Mutating a minibinder against the copper chaperone CopZ

The target is the copper chaperone CopZ from Maribacter.

Target sequence: MKFKVLFLFVTIFTLATNASLAQEDATLPAEIESSFSSTILVGIDGMACQEGCADKISSNLMETEGVVSSEISFENKNGLITFDPTIISIEEVKAVITNTKVKDYVYTINAITTKDN

Starting binder sequence: SFFFERIKEMILRLIEKIKKYGGVEEFLEEVEEAEGEPENLEKLIELTKKAISILMEIREKEEEGEEENEEKIKKLVEEFKKIMKEIIKLLKQ

A model of the two together, with the target as the first chain:
Amino acid sequence: MKFKVLFLFVTIFTLATNASLAQEDATLPAEIESSFSSTILVGIDGMACQEGCADKISSNLMETEGVVSSEISFENKNGLITFDPTIISIEEVKAVITNTKVKDYVYTINAITTKDN
Amino acid sequence: SFFFERIKEMILRLIEKIKKYGGVEEFLEEVEEAEGEPENLEKLIELTKKAISILMEIREKEEEGEEENEEKIKKLVEEFKKIMKEIIKLLKQ
Repeated sequence: MKFKVLFLFVTIFTLATNASLAQEDATLPAEIESSFSSTILVGIDGMACQEGCADKISSNLMETEGVVSSEISFENKNGLITFDPTIISIEEVKAVITNTKVKDYVYTINAITTKDN
Repeated sequence: SFFFERIKEMILRLIEKIKKYGGVEEFLEEVEEAEGEPENLEKLIELTKKAISILMEIREKEEEGEEENEEKIKKLVEEFKKIMKEIIKLLKQ
């Protein structure tokens, strides 16, 4: 008798807790992330290959606070970068690219297009 | 809630970015003191997006570097202040 009452109490408490958590979470995170991000397409000069240049630029961008994603392409000579404008500016994103150090390569930006929806 | 705290952090960062233009410092304390998620969270999100858009417009005008943009930036700061007043009104409901 005592175990059945204890089991029922624990079960009811667990279900109530899970229901509360489930009500708060699923739709707001995606809406917040998609609604507040900004995306730019930048033209990049000076890359010599995907692995040595483009991937290093992308790695440095992904280590930067406020950068959500980066797709740097040697083939296309560009980068598609999504960031949080409340943390980082377009000028700061540009600086990460131009300050990236790989041997003697010099990276410059020739164009920027804002793609905010 | 967790998502309200993220939006609140974004609003605080927006105010800090605009602070150099003056007249927005009073909003920092009012936003920091907000404790509960507002009933109209969708409106809060909408107003926050408008505020972000204004920040990006101000940055664009600064990058152009033209003296005639100083008046445009002042008008954008006044629009930002109006949005902050609406946000604070929501936070106090």

All structures here, and all verdicts on whether a mutation helps, harms or spares binding, are computed rather than measured.

It would seem that p.Lys17Arg/p.Glu63Ala leaves predicted affinity far lower, so the starting binder remains the parent sequence. Its Lys17, in helix 1, grazes target Thr86 and Ile87, while Glu63, in helix 3, sits against the like-charged target Glu91. Removing that repulsion might sound helpful, but the candidate has no reliable pose to explain the loss.

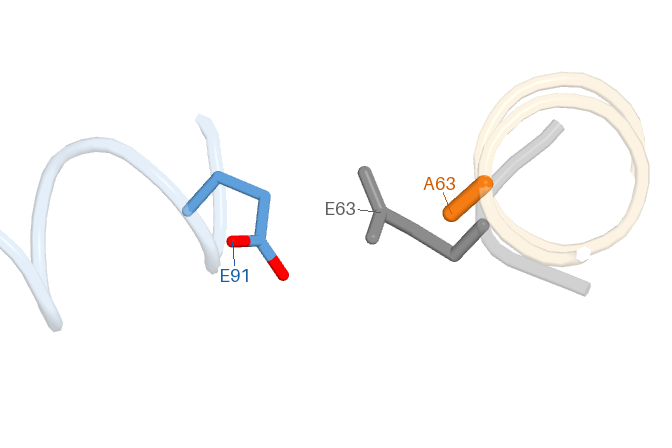
Mutation p.Glu63Ala near target Glu91, overlaid on the earlier pose, with the old side chain gray, the new one orange and target residues blue. The close-ups each come from a single predicted structure, whose polar contacts are dashed; the text counts only contacts that most of the models share.

The predicted consequence of p.Leu41Met/p.Lys49Leu is greatly weakened binding. In binder helix 3, Leu41 makes no lasting target contact, whereas Lys49 rests on target Ser35 and Phe36. That makes Lys49 the likelier culprit, although the mutations come together and the candidate cannot be placed with confidence.

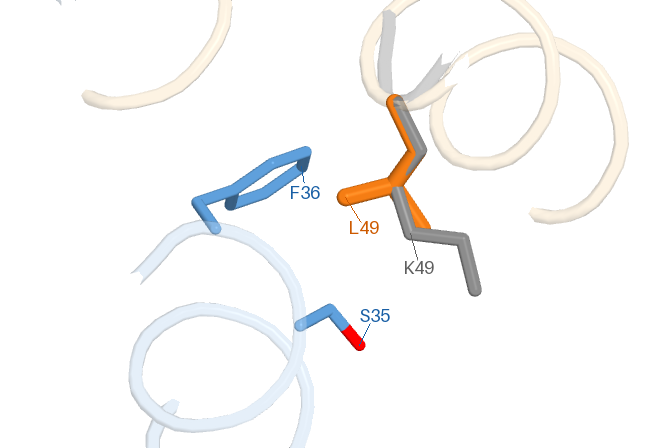
Mutation p.Lys49Leu by target Ser35 and Phe36, overlaid on the earlier pose.

If the binder takes on p.Phe3Leu/p.Arg13Phe, its engagement with the target will likely be severely impaired. In helix 1, Phe3 covers target Asp25, Leu28, Pro29 and Ile32, and Arg13 forms a salt bridge with target Asp84 and a hydrogen bond to Thr86. Phenylalanine can supply neither polar interaction, which may explain why no dependable pose emerges.

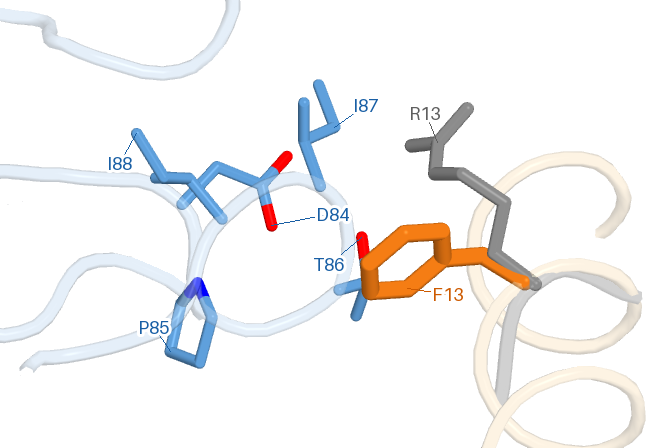
Mutation p.Arg13Phe by target Asp84 and Thr86, overlaid on the earlier pose.

The mutant p.Ile45Lys/p.Ile52Val shows diminished binding in the prediction. At binder position 45, in helix 3, lysine still contacts target Phe36 as isoleucine does. Nearby, Ile52 spans target Phe36, Pro85 and Thr86, but the shorter valine reaches only Pro85. Binder Ile7 picks up Phe36, apparently without making up for the thinner packing or the added charge.

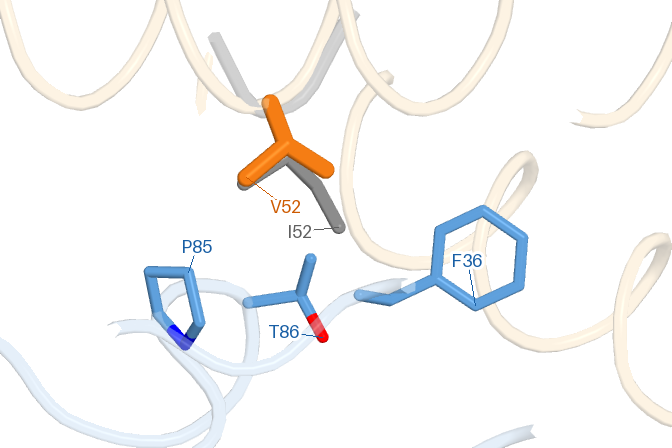
Mutation p.Ile52Val with target Phe36, Pro85 and Thr86.

With p.Phe3Val/p.Arg6Val, modelled affinity appears higher, and this candidate becomes the parent sequence. In binder helix 1, Val3 keeps only Leu28 and Ile32 of the phenylalanine's target partners. Val6 brushes target Ile32 and Glu33, where arginine has no stable contact. Binder Ile7 now meets target Phe36, and Met10 meets Glu33, so smaller side chains may let the helix settle more favorably.

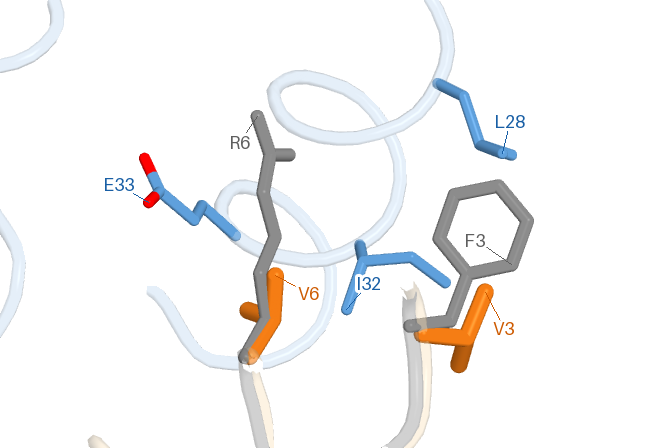
Mutations p.Phe3Val/p.Arg6Val with target Leu28, Ile32 and Glu33, the old binder overlaid on the new pose.

The computed consequence of p.Arg59Trp is stronger binding, and the mutation is carried forward. Arg59, in binder helix 3, hydrogen-bonds to the backbone of target Pro85 and touches Ser89. Tryptophan gives up that bond but lies against Pro85, Ser89 and Ile90. Binder Met56 gains target Phe83 and Ile90, and Glu63 trades Glu91 for Ile90. This broader hydrophobic packing seems to outweigh even the loss of binder Arg13's salt bridge.

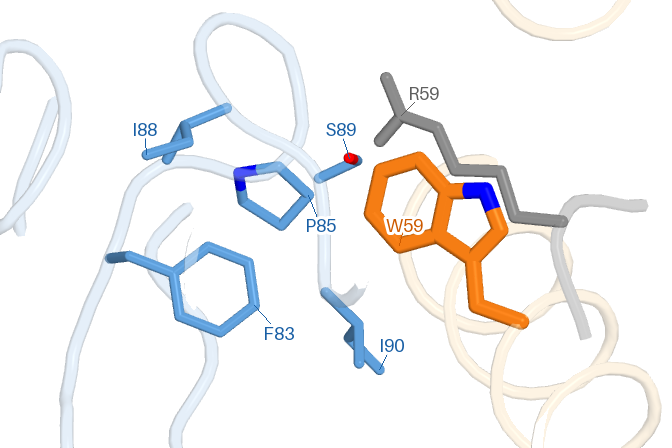
Mutation p.Arg59Trp with target Pro85, Ser89 and Ile90.

If the binder acquires p.Phe2His/p.Lys17Ala, its engagement will probably be impaired. Both mutations thin the contacts of helix 1. Phe2 rests on target Pro29, which histidine only skims, and Lys17 by now leans on target Ile87, with which alanine keeps no contact. Either loss could be responsible.

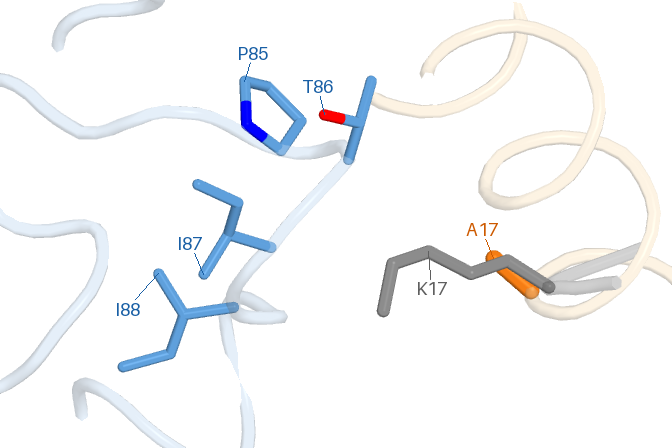
Mutation p.Lys17Ala with target Thr86 and Ile87.

For the mutant p.Leu14Glu/p.Lys17Ile, predicted binding is sharply diminished. In the parent sequence, Leu14 and Lys17 lie against the target loop at Thr86 and Ile87, respectively. Glutamate brings charge to a packing site and isoleucine is shorter and branched, but without a trustworthy pose these remain possible reasons only.

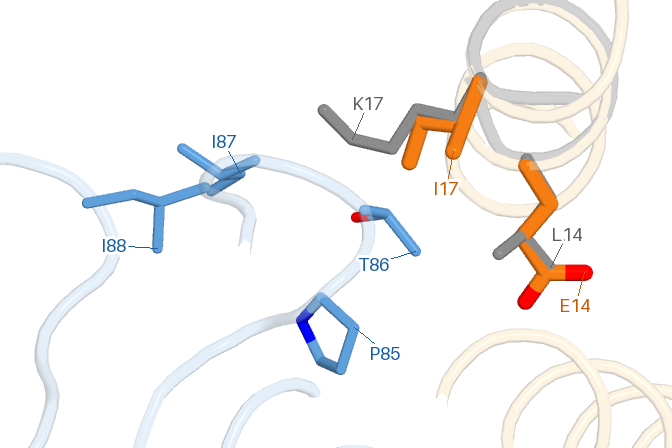
Mutations p.Leu14Glu/p.Lys17Ile by target Thr86 and Ile87, overlaid on the earlier pose.

It would seem that p.Ile52Asn alone leaves computed affinity much lower. Asparagine still touches target Phe36 and Pro85 and even hydrogen-bonds to the Phe36 backbone, but it loses Thr86. Binder Ile45 also lets go of target Phe36, and Met56 of Ile90. Together with the valine candidate, this suggests that position 52 needs a full-sized hydrophobic side chain more than an extra hydrogen bond.

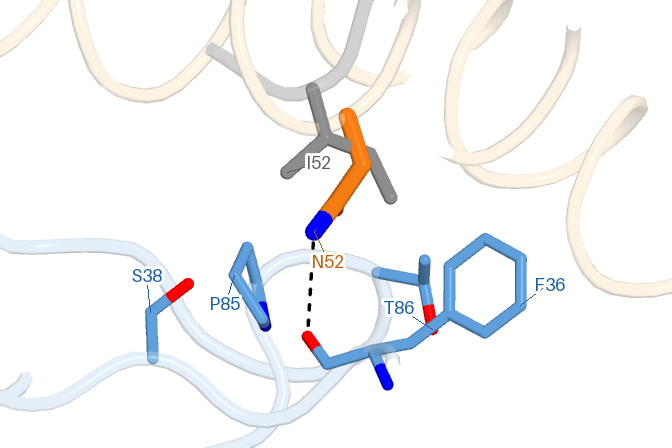
Mutation p.Ile52Asn with target Phe36, Pro85 and Thr86.

The expected consequence of p.Glu63Ala by itself is roughly preserved binding, and the parent sequence stays. Binder Glu63 now contacts target Ile90 and Ile112 and forms a salt bridge with Lys94. Alanine retains only a glancing contact with Ile112, while binder Glu60 gains a hydrogen bond to the backbone of target Thr114. The salt bridge thus looks dispensable. This also casts suspicion on p.Lys17Arg in the first candidate, although the parent sequence differs.

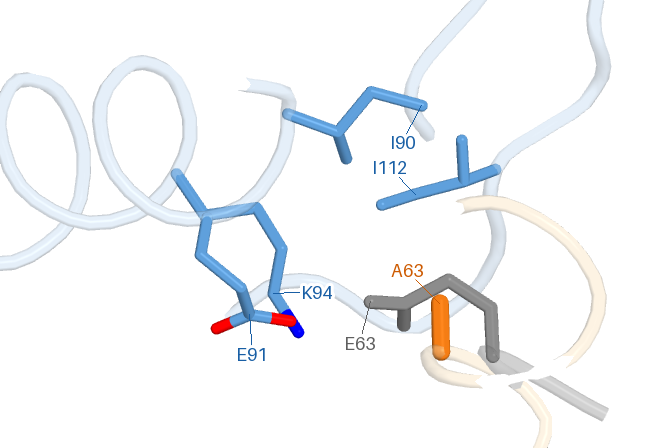
Mutation p.Glu63Ala with target Ile90, Lys94 and Ile112.

Should the binder take on p.Arg13Phe/p.Leu14Glu, its engagement will likely be badly impaired, with no credible pose. Both original residues contact target Thr86, Arg13 also through a hydrogen bond. The candidate removes that donor and adds negative charge near the loop carrying target Asp84. Each mutation has appeared in another poor pairing, but neither is tested alone.

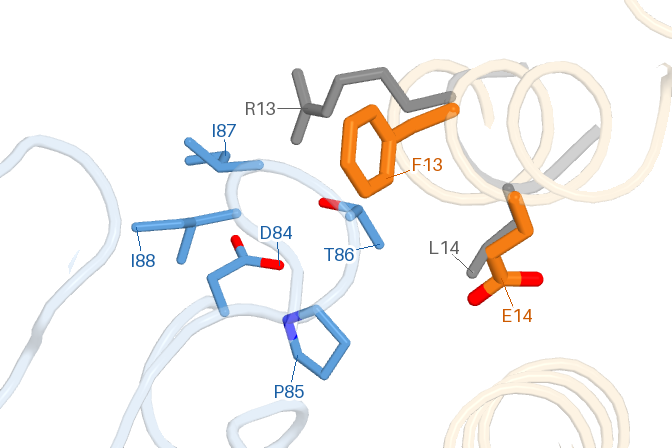
Mutations p.Arg13Phe/p.Leu14Glu by target Asp84 and Thr86, overlaid on the earlier pose.

In the mutant p.Met10His/p.Lys17Glu, modelled binding is greatly diminished. Met10, in binder helix 1, touches target Glu33, Phe36 and Thr86. Histidine exchanges Glu33 for a hydrogen bond to Asp84. Binder Glu17 loses Ile87 and only grazes target Pro85 and Thr86, while Glu63 slips off Ile90 and Ile112. Reversing the charge at position 17 may be costly beside this acidic region, though the histidine could contribute.

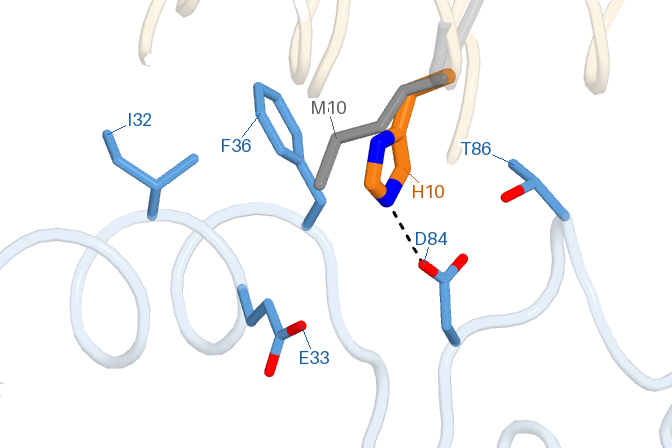
Mutation p.Met10His with target Glu33, Phe36, Asp84 and Thr86.

It appears that p.Ile11Leu/p.Glu60Met leaves predicted affinity higher, making this the parent sequence. Neither residue at binder position 11, in helix 1, holds a target contact. In helix 3, Glu60 only skims the target strand at Ile112, Thr113 and Thr114, whereas methionine settles onto these residues and Ile90. A flexible nonpolar chain plausibly suits that surface, although an indirect benefit from Leu11 cannot be excluded.

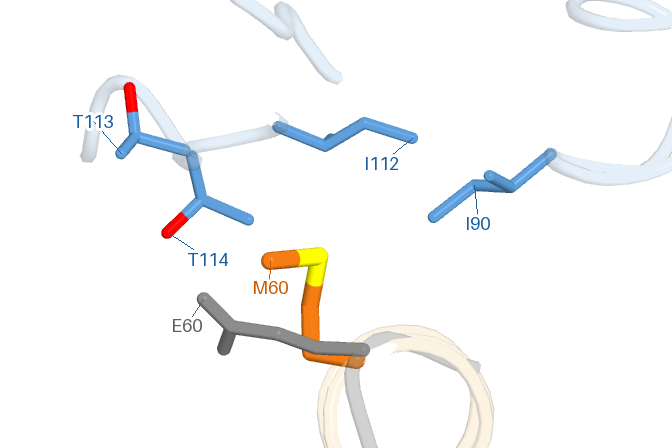
Mutation p.Glu60Met with target Ile90, Ile112, Thr113 and Thr114.

The predicted consequence of p.Lys17Thr is far weaker binding, without a convincing pose. In this parent sequence, Lys17 lies along target Thr86 and Ile87, hydrogen-bonds to the Ile87 backbone and forms a salt bridge with Glu92. Threonine lacks the necessary reach and charge. Those properties may not be the whole story, since the earlier arginine candidate also fares very badly and the alanine candidate suffers less.

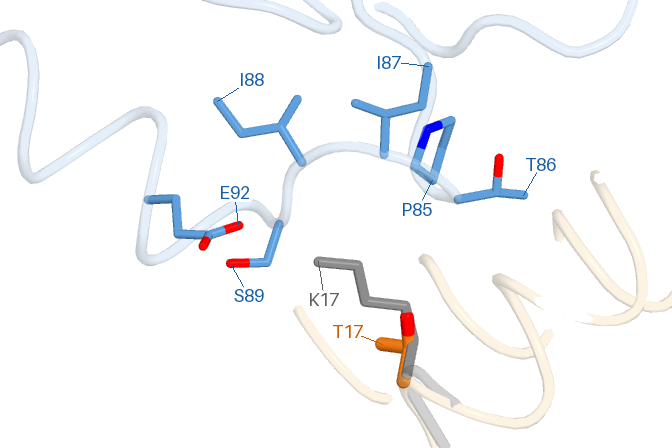
Mutation p.Lys17Thr by target Thr86, Ile87 and Glu92, overlaid on the earlier pose.

If the binder takes on p.Val6Leu/p.Glu63Gln, its engagement will likely be preserved, and the parent sequence is retained. Leu6 reaches target Ile32 and Glu33, where Val6 now has no persistent contact. Gln63 keeps target Ile90 and Ile112 and replaces the salt bridge with hydrogen bonds to Glu91 and Lys94. Binder Arg13 loses its hydrogen bond to target Thr86. Again, position 63 seems not to need a negative charge.

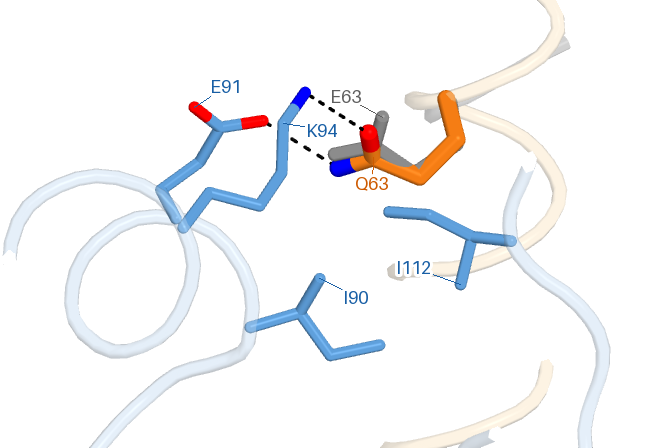
Mutation p.Glu63Gln with target Ile90, Glu91, Lys94 and Ile112.

The mutant p.Lys49His/p.Glu63Lys is predicted to bind far more weakly and has no reliable pose. Binder Lys63 would face target Lys94, potentially turning attraction into repulsion. However, the candidate also replaces the lysine resting on target Ser35 and Phe36, as an earlier poor candidate does, so the cause remains open.

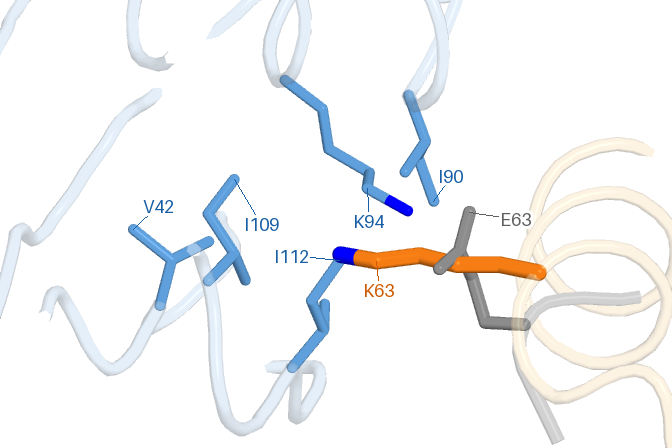
Mutation p.Glu63Lys by target Ile90, Lys94 and Ile112, overlaid on the earlier pose.

It would seem that p.Met56Tyr leaves modelled affinity far lower. Met56, in binder helix 3, nestles among target Ser38, Phe83, Pro85 and Ile90. Tyrosine keeps only Ile90 and turns to Ile40 and Thr114. The binder also loses Arg13's hydrogen bond to Thr86, Lys17's salt bridge with Glu92 and Met60's contact with Thr113. The rigid ring probably fits this site poorly and disturbs both helices.

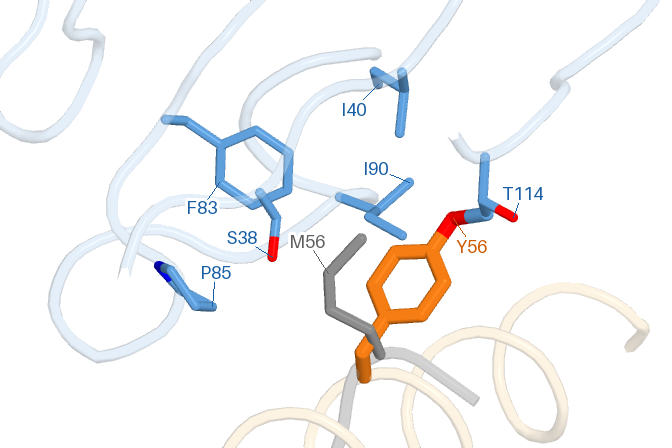
Mutation p.Met56Tyr with target Ser38, Ile40, Phe83, Pro85, Ile90 and Thr114.

The best design overall carries p.Phe3Val/p.Arg6Val/p.Ile11Leu/p.Arg59Trp/p.Glu60Met. It has a confidently modelled interface and is predicted to bind far better than the starting binder.

Final binder sequence: SFVFEVIKEMLLRLIEKIKKYGGVEEFLEEVEEAEGEPENLEKLIELTKKAISILMEIWMKEEEGEEENEEKIKKLVEEFKKIMKEIIKLLKQ

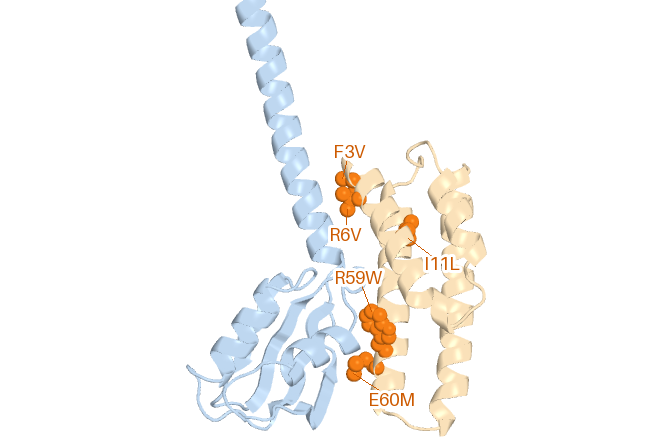
The final complex, with the target pale blue, the binder pale orange and side chains that differ from the start as orange spheres.

The predictions favor hydrophobic cover over target Phe36, Pro85 and Ile90. Binder Ile7, Met10, Ile45, Thr48, Lys49 and Ile52 surround Phe36, with isoleucine preferred at position 52. Further along helix 3, they favor flexible methionine at 56, a broad tryptophan ring at 59 and probably methionine at 60, extending onto the target's Ile112 strand.

Along the target loop, they favor keeping binder Arg13 for Asp84 and Thr86, Leu14 for Thr86, and Lys17 for Ile87 and nearby Glu92. Of these, only Lys17 is tested alone. Valines at binder positions 3 and 6 help as a pair, and position 63 tolerates alanine or glutamine.

The clearest changes to avoid are asparagine at binder position 52, tyrosine at 56 and threonine at 17. Paired mutations also argue, less firmly, against any other replacement of Lys17, replacing Lys49, phenylalanine at 13, glutamate at 14 and lysine at 63.